Mutational analysis of a minibinder against an NADH:ubiquinone oxidoreductase 30kDa subunit domain-containing protein

The target was an NADH:ubiquinone oxidoreductase 30kDa subunit domain-containing protein from Bacteria candidate phyla.

Target sequence: MENNYYEAGFLTHDIKMVTGVNVKYESKGKFIIIDSKKESLTFLLDFLFTKWGFNYLLMMNCGIENNNYIINYILSSRKPNIPIIIKISIPKEIPVFTTMGMIYKIAYQYEEKIYEKHSIVFEGNPRTLSYFVKNTFGKSKEND

Starting binder: EEEEEEFSPKRLKRKIKRNNKRWLKQLKKEAKKKIKKTKNKKELRRILRRLEKAKKRFKKRGEDESPSFQFLSLIADLIKEKL

Folding the sequences together gives this model.
């Protein structure tokens, strides 16, 4: 391939021009990091999947910062070979977010693991459906 | 690679909406079974109080159109009818 570089600059420019989401570089130099609003995430992920071939969701994890859960989506593509980390913040008092399993099927499994640790309900995930029902009718836990 | 690239936010939104409808339908089915089996009215009132508290949190945050809020509202209504 004569034009064999896939620069972060081209990718980040295209992300901004098409989605309006601002891209931030971390000074560590190897990753693109995007602090996305939840309203933009589905559009952003679909764009990266479809146009830039970010077909691999390598990992989802969840941390806590103040009164928020921080959900990280770690994406990979064969071309460009630059990992992307997308960060979403959701409030702990309403621990729900939409499933990304319609874009990345493996997300259903990661979301189930996050539910087990943090009790975040991923709306539309069939793996967490029984947990939501069980918690709603659960008797003894935090009912008091 | 103009229109051939299938980047369609409308199509994805429709797909997600359809999936959420299926998800809610299954939740409704399972919730109705649980409510029908619950004979203890004290327990139903306790659950209802918990649901109404949760619904207030969703409304305070402007999340009262989410699938989860719709489920909580559905269950609360079903419990009220049984009581």
């Amino acid at each position: 391939m004569e034009n064999n570089y896939y620069e972060a600059g081209f990718l980040t420019h295209d992300i901004k021009m098409v989605t309006g989401v601002n891209v931030k570089y971390e000074s560590k130099g190897k990753f693109i990091i995007i602090d996305s609003k939840k309203e933009s995430l589905t559009f952003l992920l679909d764009f990266l999947f479809t146009k830039w071939g970010f077909n691999y969701l390598l990992m989802m994890n969840c941390g806590i910062e103040n009164n928020n859960y921080i959900i990280n989506y770690i994406l990979s593509s064969r071309k460009p070979n630059i990992p992307i980390i997308i960060k979403i913040s959701i409030p702990k008092e309403i621990p729900v977010f939409t499933t990304m399993g319609m874009i990345y099927k493996i997300a259903y499994q990661y979301e189930e693991k996050i539910y087990e640790k943090h009790s975040i309900v991923f709306e539309g995930n069939p793996r967490t459906l029984s947990y939501f029902v069980k918690n709603t009718f659960g008797k003894s836990k935090e009912n008091d | 690679e103009e229109e051939e690239e299938e980047f369609s936010p409308k199509r994805l939104k429709r797909k997600i909406k359809r999936n959420n409808k299926r998800w809610l339908k299954q939740l409704k089915k399972e919730a109705k079974k649980k409510i029908k089996k619950t004979k203890n009215k004290k327990e139903l009132r306790r659950i209802l109080r918990r649901l109404e508290k949760a619904k207030k949190r969703f409304k305070k945050r402007g999340e009262d159109e989410s699938p989860s809020f719709q489920f909580l509202s559905l269950i609360a209504d079903l419990i009220k009818e049984k009581l």

All structures and effects on binding were computed, not measured.

1. Mutating the binder from F to M at position 7 and R to Q at position 46 left predicted affinity essentially unchanged. In helix 1, M7 only grazed target D46 and T50, as F7 had. In helix 2, Q46 gave up the arginine's contact with target N143, which appeared dispensable. The starting design remained the template.

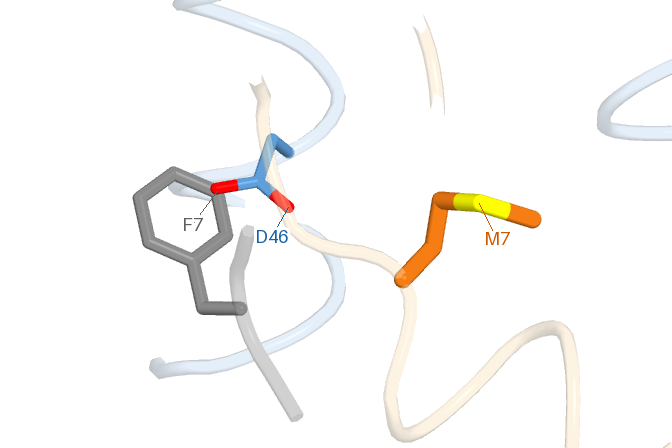
F to M at position 7 near target D46, with the old binder overlaid on the new pose (old side chain gray, new orange, target residues blue). Here and below, any dashes link polar atoms that lie close in one sampled model; the description keeps to bonds found in a majority of the models.

2. N to I at position 19 with S to V at position 68 was predicted to be harmless but no improvement. I19 still touched target M102 but lost the hydrogen bond to the G124 backbone. In helix 3, V68 lost the hydroxyl's bond to target E123, kept the backbone bond and gained packing on V96, which may have compensated.

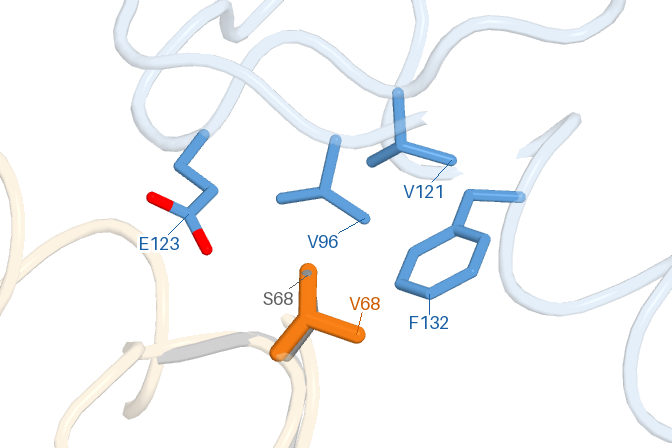
S to V at position 68, with target V96, V121, E123 and F132.

3. L to M at position 27 and A to M at position 31 together decreased predicted affinity. M27 kept the contacts with target L129 and F132, while M31 reached beyond F137 to V133 and T136. However, binder W23 and S68 lost target F132, and E30 lost V133, suggesting that the longer side chains disturbed neighboring packing.

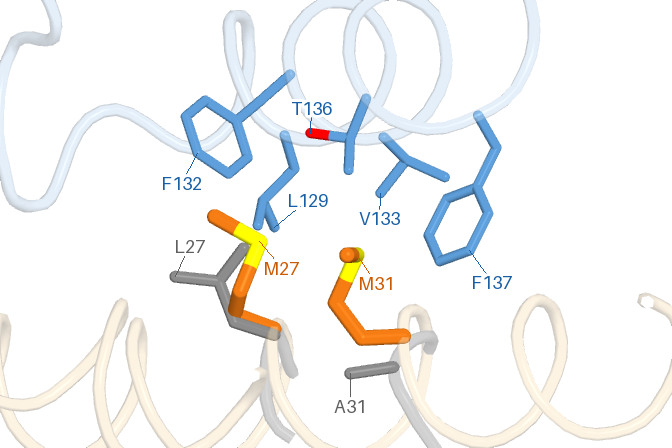
L to M at position 27 and A to M at position 31, with target L129, F132, V133, T136 and F137.

4. The variant with P to V at position 9 and F to T at position 71 was predicted to bind more weakly. V9 touched target D46 instead of F43. F71 had spanned target F132 and T136, whereas the small, polar threonine reached only F132. Reduced cover of either target phenylalanine could explain the decline.

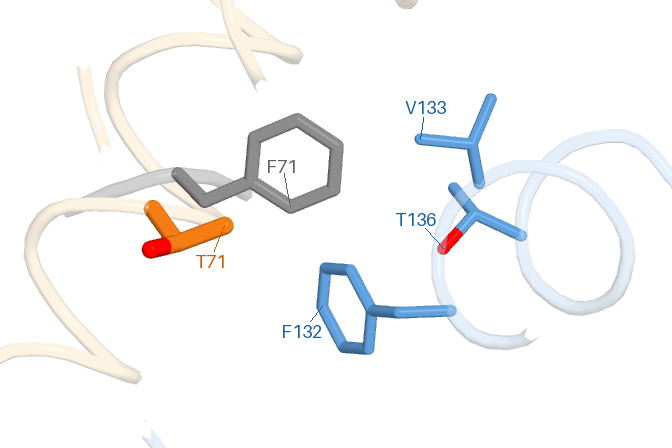
F to T at position 71, with target F132, V133 and T136.

5. Q to F at position 26 with I to Y at position 47 was disfavored by the calculation. F26 lay against target L129, like the glutamine, and Y47 kept its packing on target F137 while adding a hydrogen bond to that residue's backbone. Losses elsewhere may have outweighed this gain, as binder L12, W23 and K34 parted from target I103, F132 and V133, respectively.

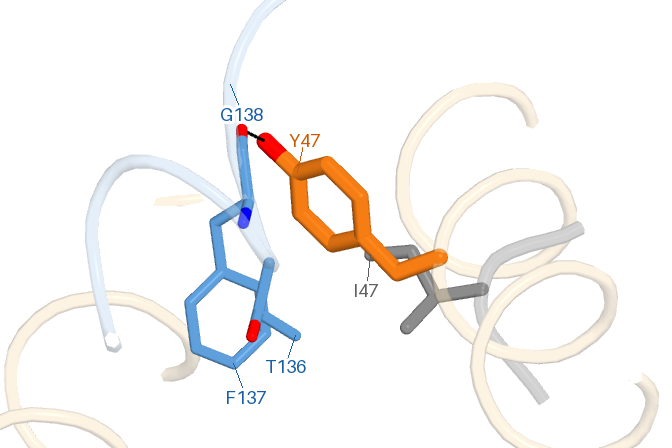
I to Y at position 47, with target T136, F137 and G138.

6. P to Y at position 9 and R to K at position 61 increased predicted affinity. Proline had touched only target F43, whereas the larger tyrosine covered T42, F43 and D46. In helix 2, K61 lost target P91 but retained the E93 salt bridge and I94 contact. Binder E5 also engaged target F47 and K51. Broader packing by helix 1 was a plausible cause, although neither mutation was tested alone. This variant became the template.

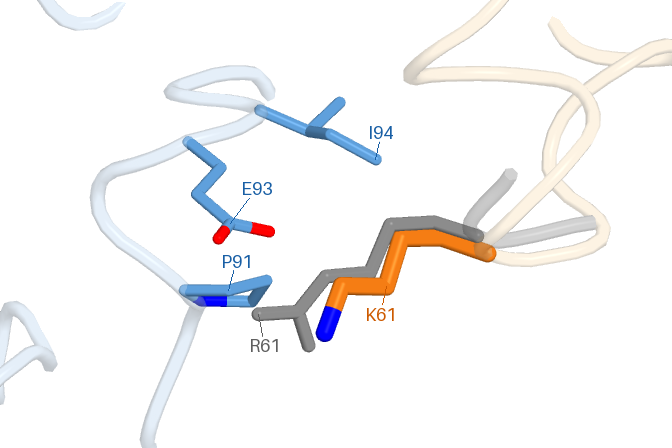
R to K at position 61, with target P91, E93 and I94.

7. K to E at position 34 with L to Y at position 72 was predicted to improve binding. E34 kept target F137 but lost V133, and the contacts showed no reason to prefer the reversed charge. L72 had made no stable target contact, whereas Y72 packed against F132, possibly a useful aromatic pairing. Binder S8 also gained a hydrogen bond to target D46. Both mutations were carried forward.

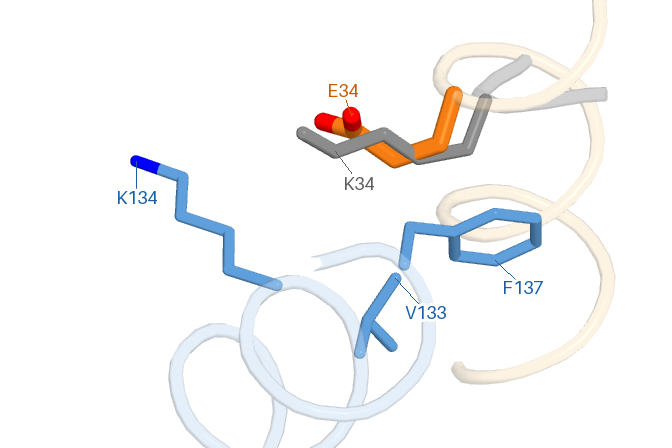
K to E at position 34, with target V133, K134 and F137.

8. Predicted affinity decreased with Q to Y at position 26 and E to Q at position 43. Y26 still packed on target L129, and binder residue 43 stayed at the fringe of target F137, so the contacts did not explain the result. Both variants with a ring at position 26 had fared worse, though each carried a second mutation.

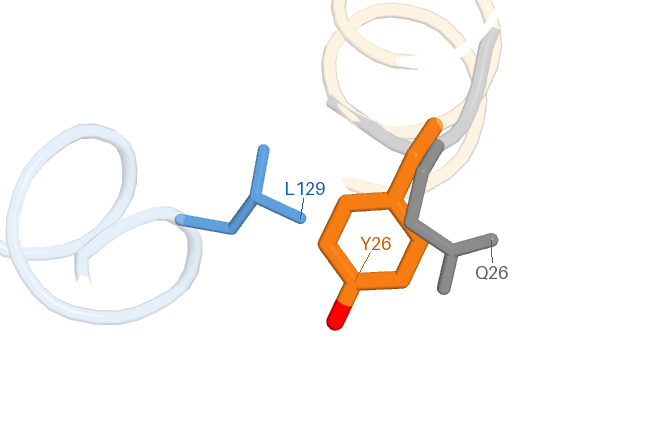
Q to Y at position 26, with target L129.

9. L to R at position 51 with E to D at position 63 was predicted to be harmful. The leucine had scarcely reached target T136, whereas R51 packed on it and formed a salt bridge with D144, but neighboring binder R50 lost its hydrogen bond to the T136 backbone. In the loop, the shorter D63 kept the salt bridge to target K38 but lost I94. The new charge pair apparently did not offset these losses.

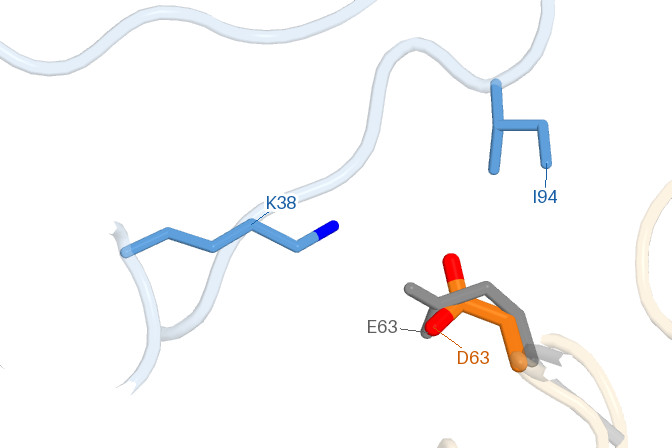
E to D at position 63, with target K38 and I94.

10. E to R at position 5 and I to F at position 35 had little effect on predicted affinity. R5 kept its contact with target F47 but placed a positive charge near K51, and binder S8 lost its bond to target D46. F35 packed on target F137 as isoleucine had, so the ring found no new partner. The template was retained.

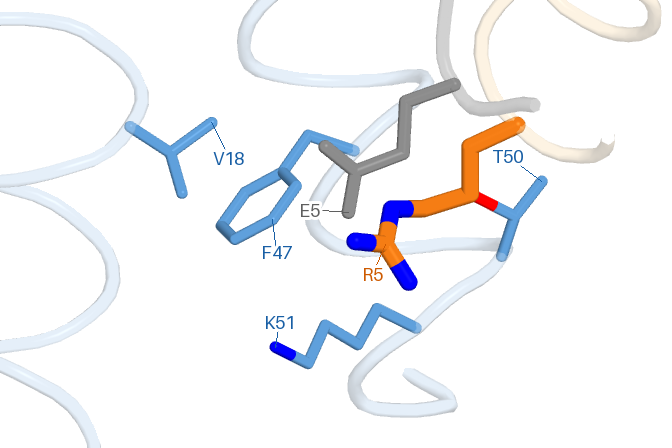
E to R at position 5, with target V18, F47, T50 and K51.

11. N to L at position 19 with F to W at position 71 was predicted to impair binding severely. L19 lost the hydrogen bond to the target G124 backbone, although I19 had lost it without evident penalty in variant 2. W71 kept target F132 but touched E123 instead of T136, while binder W23 lost both F132 and its bond to the N125 backbone. The bulky indole may have crowded this region, but its effect was not isolated.

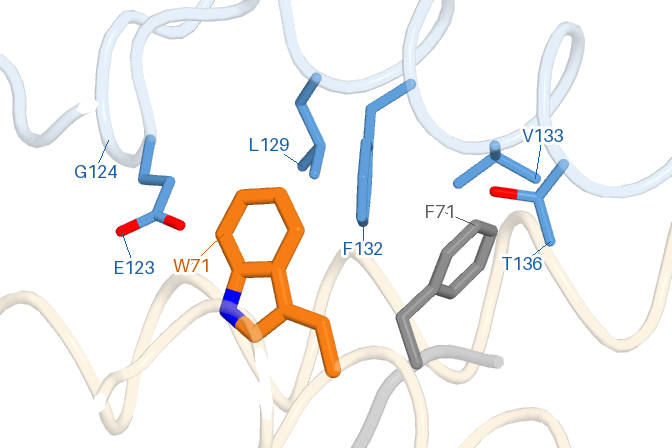
F to W at position 71, with target E123, G124, L129, F132, V133 and T136.

12. The calculation disfavored N to R at position 20 combined with S to R at position 68. R20 formed a salt bridge with target E123, which asparagine had hardly touched. R68, however, lost both of the serine's hydrogen bonds to E123 and bonded to the target P95 and S119 backbones instead. Binder F58 also lost target V96. Since valine had been tolerated, position 68 may require a compact residue that preserves the backbone bond.

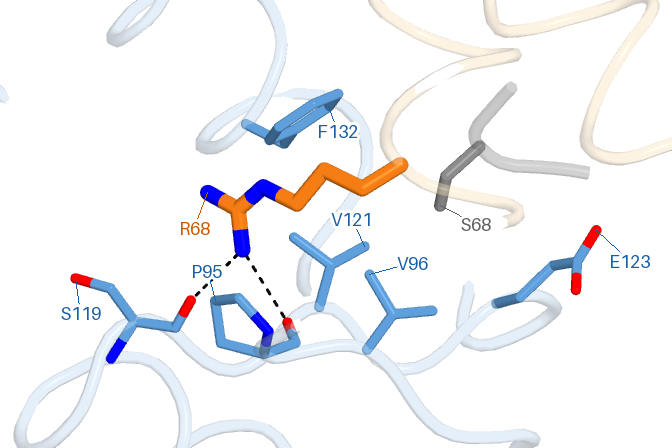
S to R at position 68, with target P95, V96, S119, V121, E123 and F132.

13. With E to W at position 5 and S to G at position 8, the binder was predicted to bind about as tightly as the template. W5 extended the contact with target F47 to V18 and F43, while G8, lacking a hydroxyl, lost the hydrogen bond to D46. The effects may have cancelled, or both may have been small.

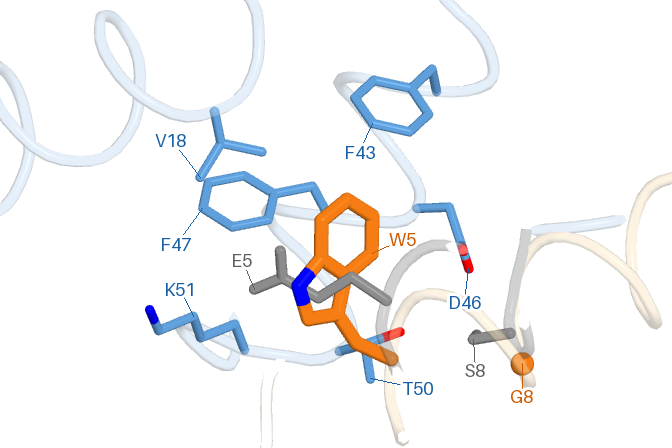
E to W at position 5 and S to G at position 8, with target V18, F43, D46, F47, T50 and K51.

14. E to L at position 5 with L to I at position 51 was neutral in the calculation. L5 packed on target F47, as glutamate had, and I51 made firmer contact with T136. Position 5 had thus accepted charged, aromatic and aliphatic residues, suggesting little selectivity there.

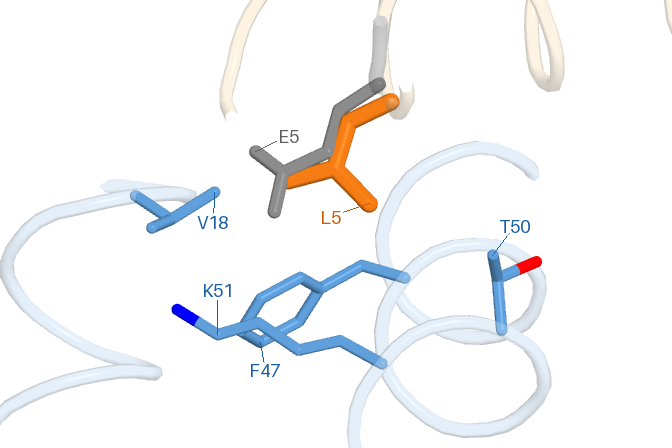
E to L at position 5, with target V18, F47, T50 and K51.

15. The variant with W to Y at position 23 and S to R at position 66 was predicted to bind more tightly. The smaller Y23 kept target E123, G124 and L129 but gave up V121, F132 and the bond to the N125 backbone. In the loop, S66 had only brushed target E123, whereas R66 formed a salt bridge with it, hydrogen-bonded to T98 and packed along V96 and F97. Binder E30 also gained a bond to target S130. Arginine's reach and charge offered the likeliest explanation, though the mutations were not separated. Both entered the template.

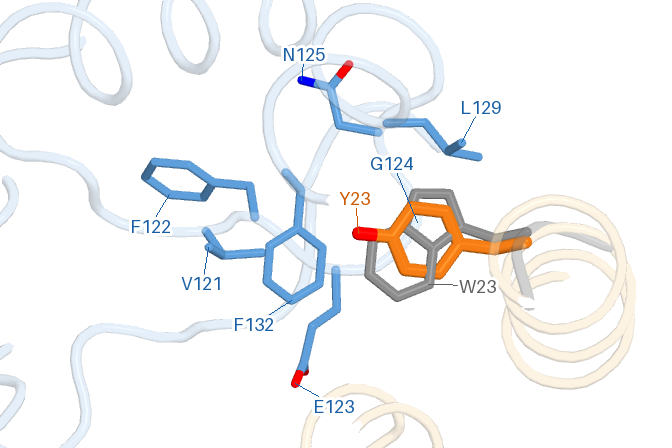
W to Y at position 23, with target V121, F122, E123, G124, N125, L129 and F132.

16. L to A at position 12 and R to K at position 57 made no appreciable difference to predicted affinity. A12 kept target T42 and gained F43 but lost D46 and I103, and K57 lost the hydrogen bond to the E93 backbone. New salt bridges from binder R11 and K15 to target D46 may have compensated. Neither mutation was adopted.

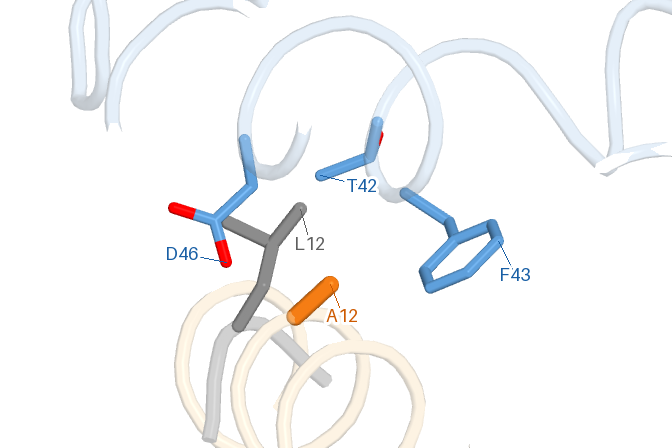
L to A at position 12, with target T42, F43 and D46 and the old binder overlaid on the new pose.

17. Y to E at position 9 with S to T at position 68 was predicted to be harmless, without surpassing the template. E9 kept only target F43, but binder F7 gained F43 and F47, so the tyrosine's packing appeared replaceable. T68 preserved both hydrogen bonds to target E123 and added V96, consistent with a preference for compact residues there.

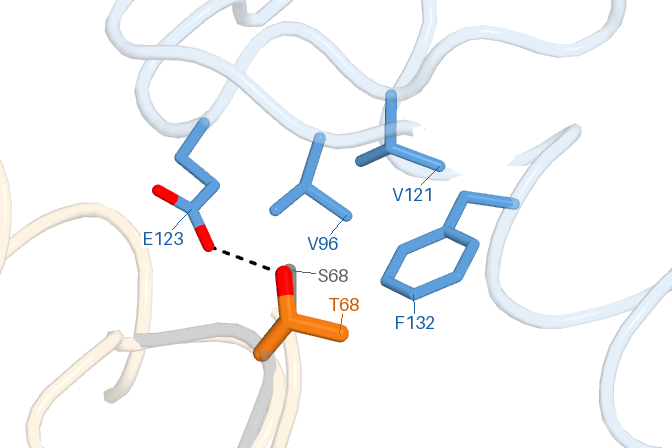
S to T at position 68, with target V96, V121, E123 and F132.

The best design was variant 15, which carried Y9, Y23, E34, K61, R66 and Y72. It had a confidently modelled interface and was predicted to bind far more tightly than the starting design.

Final binder: EEEEEEFSYKRLKRKIKRNNKRYLKQLKKEAKKEIKKTKNKKELRRILRRLEKAKKRFKKKGEDERPSFQFYSLIADLIKEKL

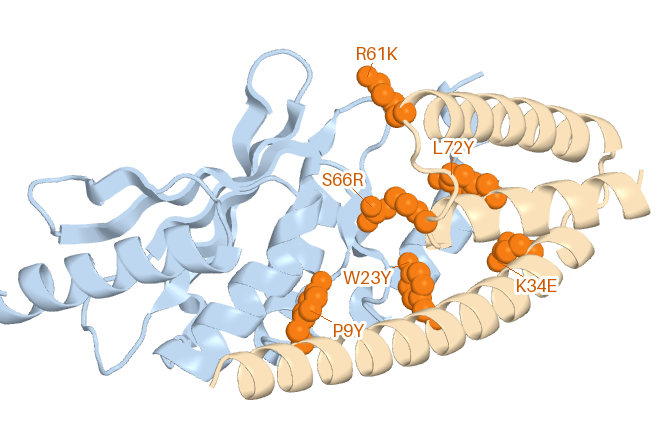
The final complex, with the target pale blue, the binder pale orange and side chains that differ from the start as orange spheres.

The predictions favored hydrophobic cover of target L129, F132 and F137, supplied by binder Y23, L27, A31, I35, I47, F71, Y72 and I75. Around target E123, they favored a long cation at binder position 66 and a compact residue (S, T or V) at 68. Binder F58, K61 and E63 packed on target I94, with E63 also pairing with K38. Binder Y9 and L12 covered the target surface around T42 and D46, but these positions, like position 5, tolerated substitution.

Because mutations came in pairs, the features to avoid remained inferences: threonine or tryptophan at binder position 71, arginine at 68, rings at 26, and methionines at 27 and 31 together. Variants that added a salt bridge or hydrogen bond while disrupting neighboring contacts were often disfavored as well.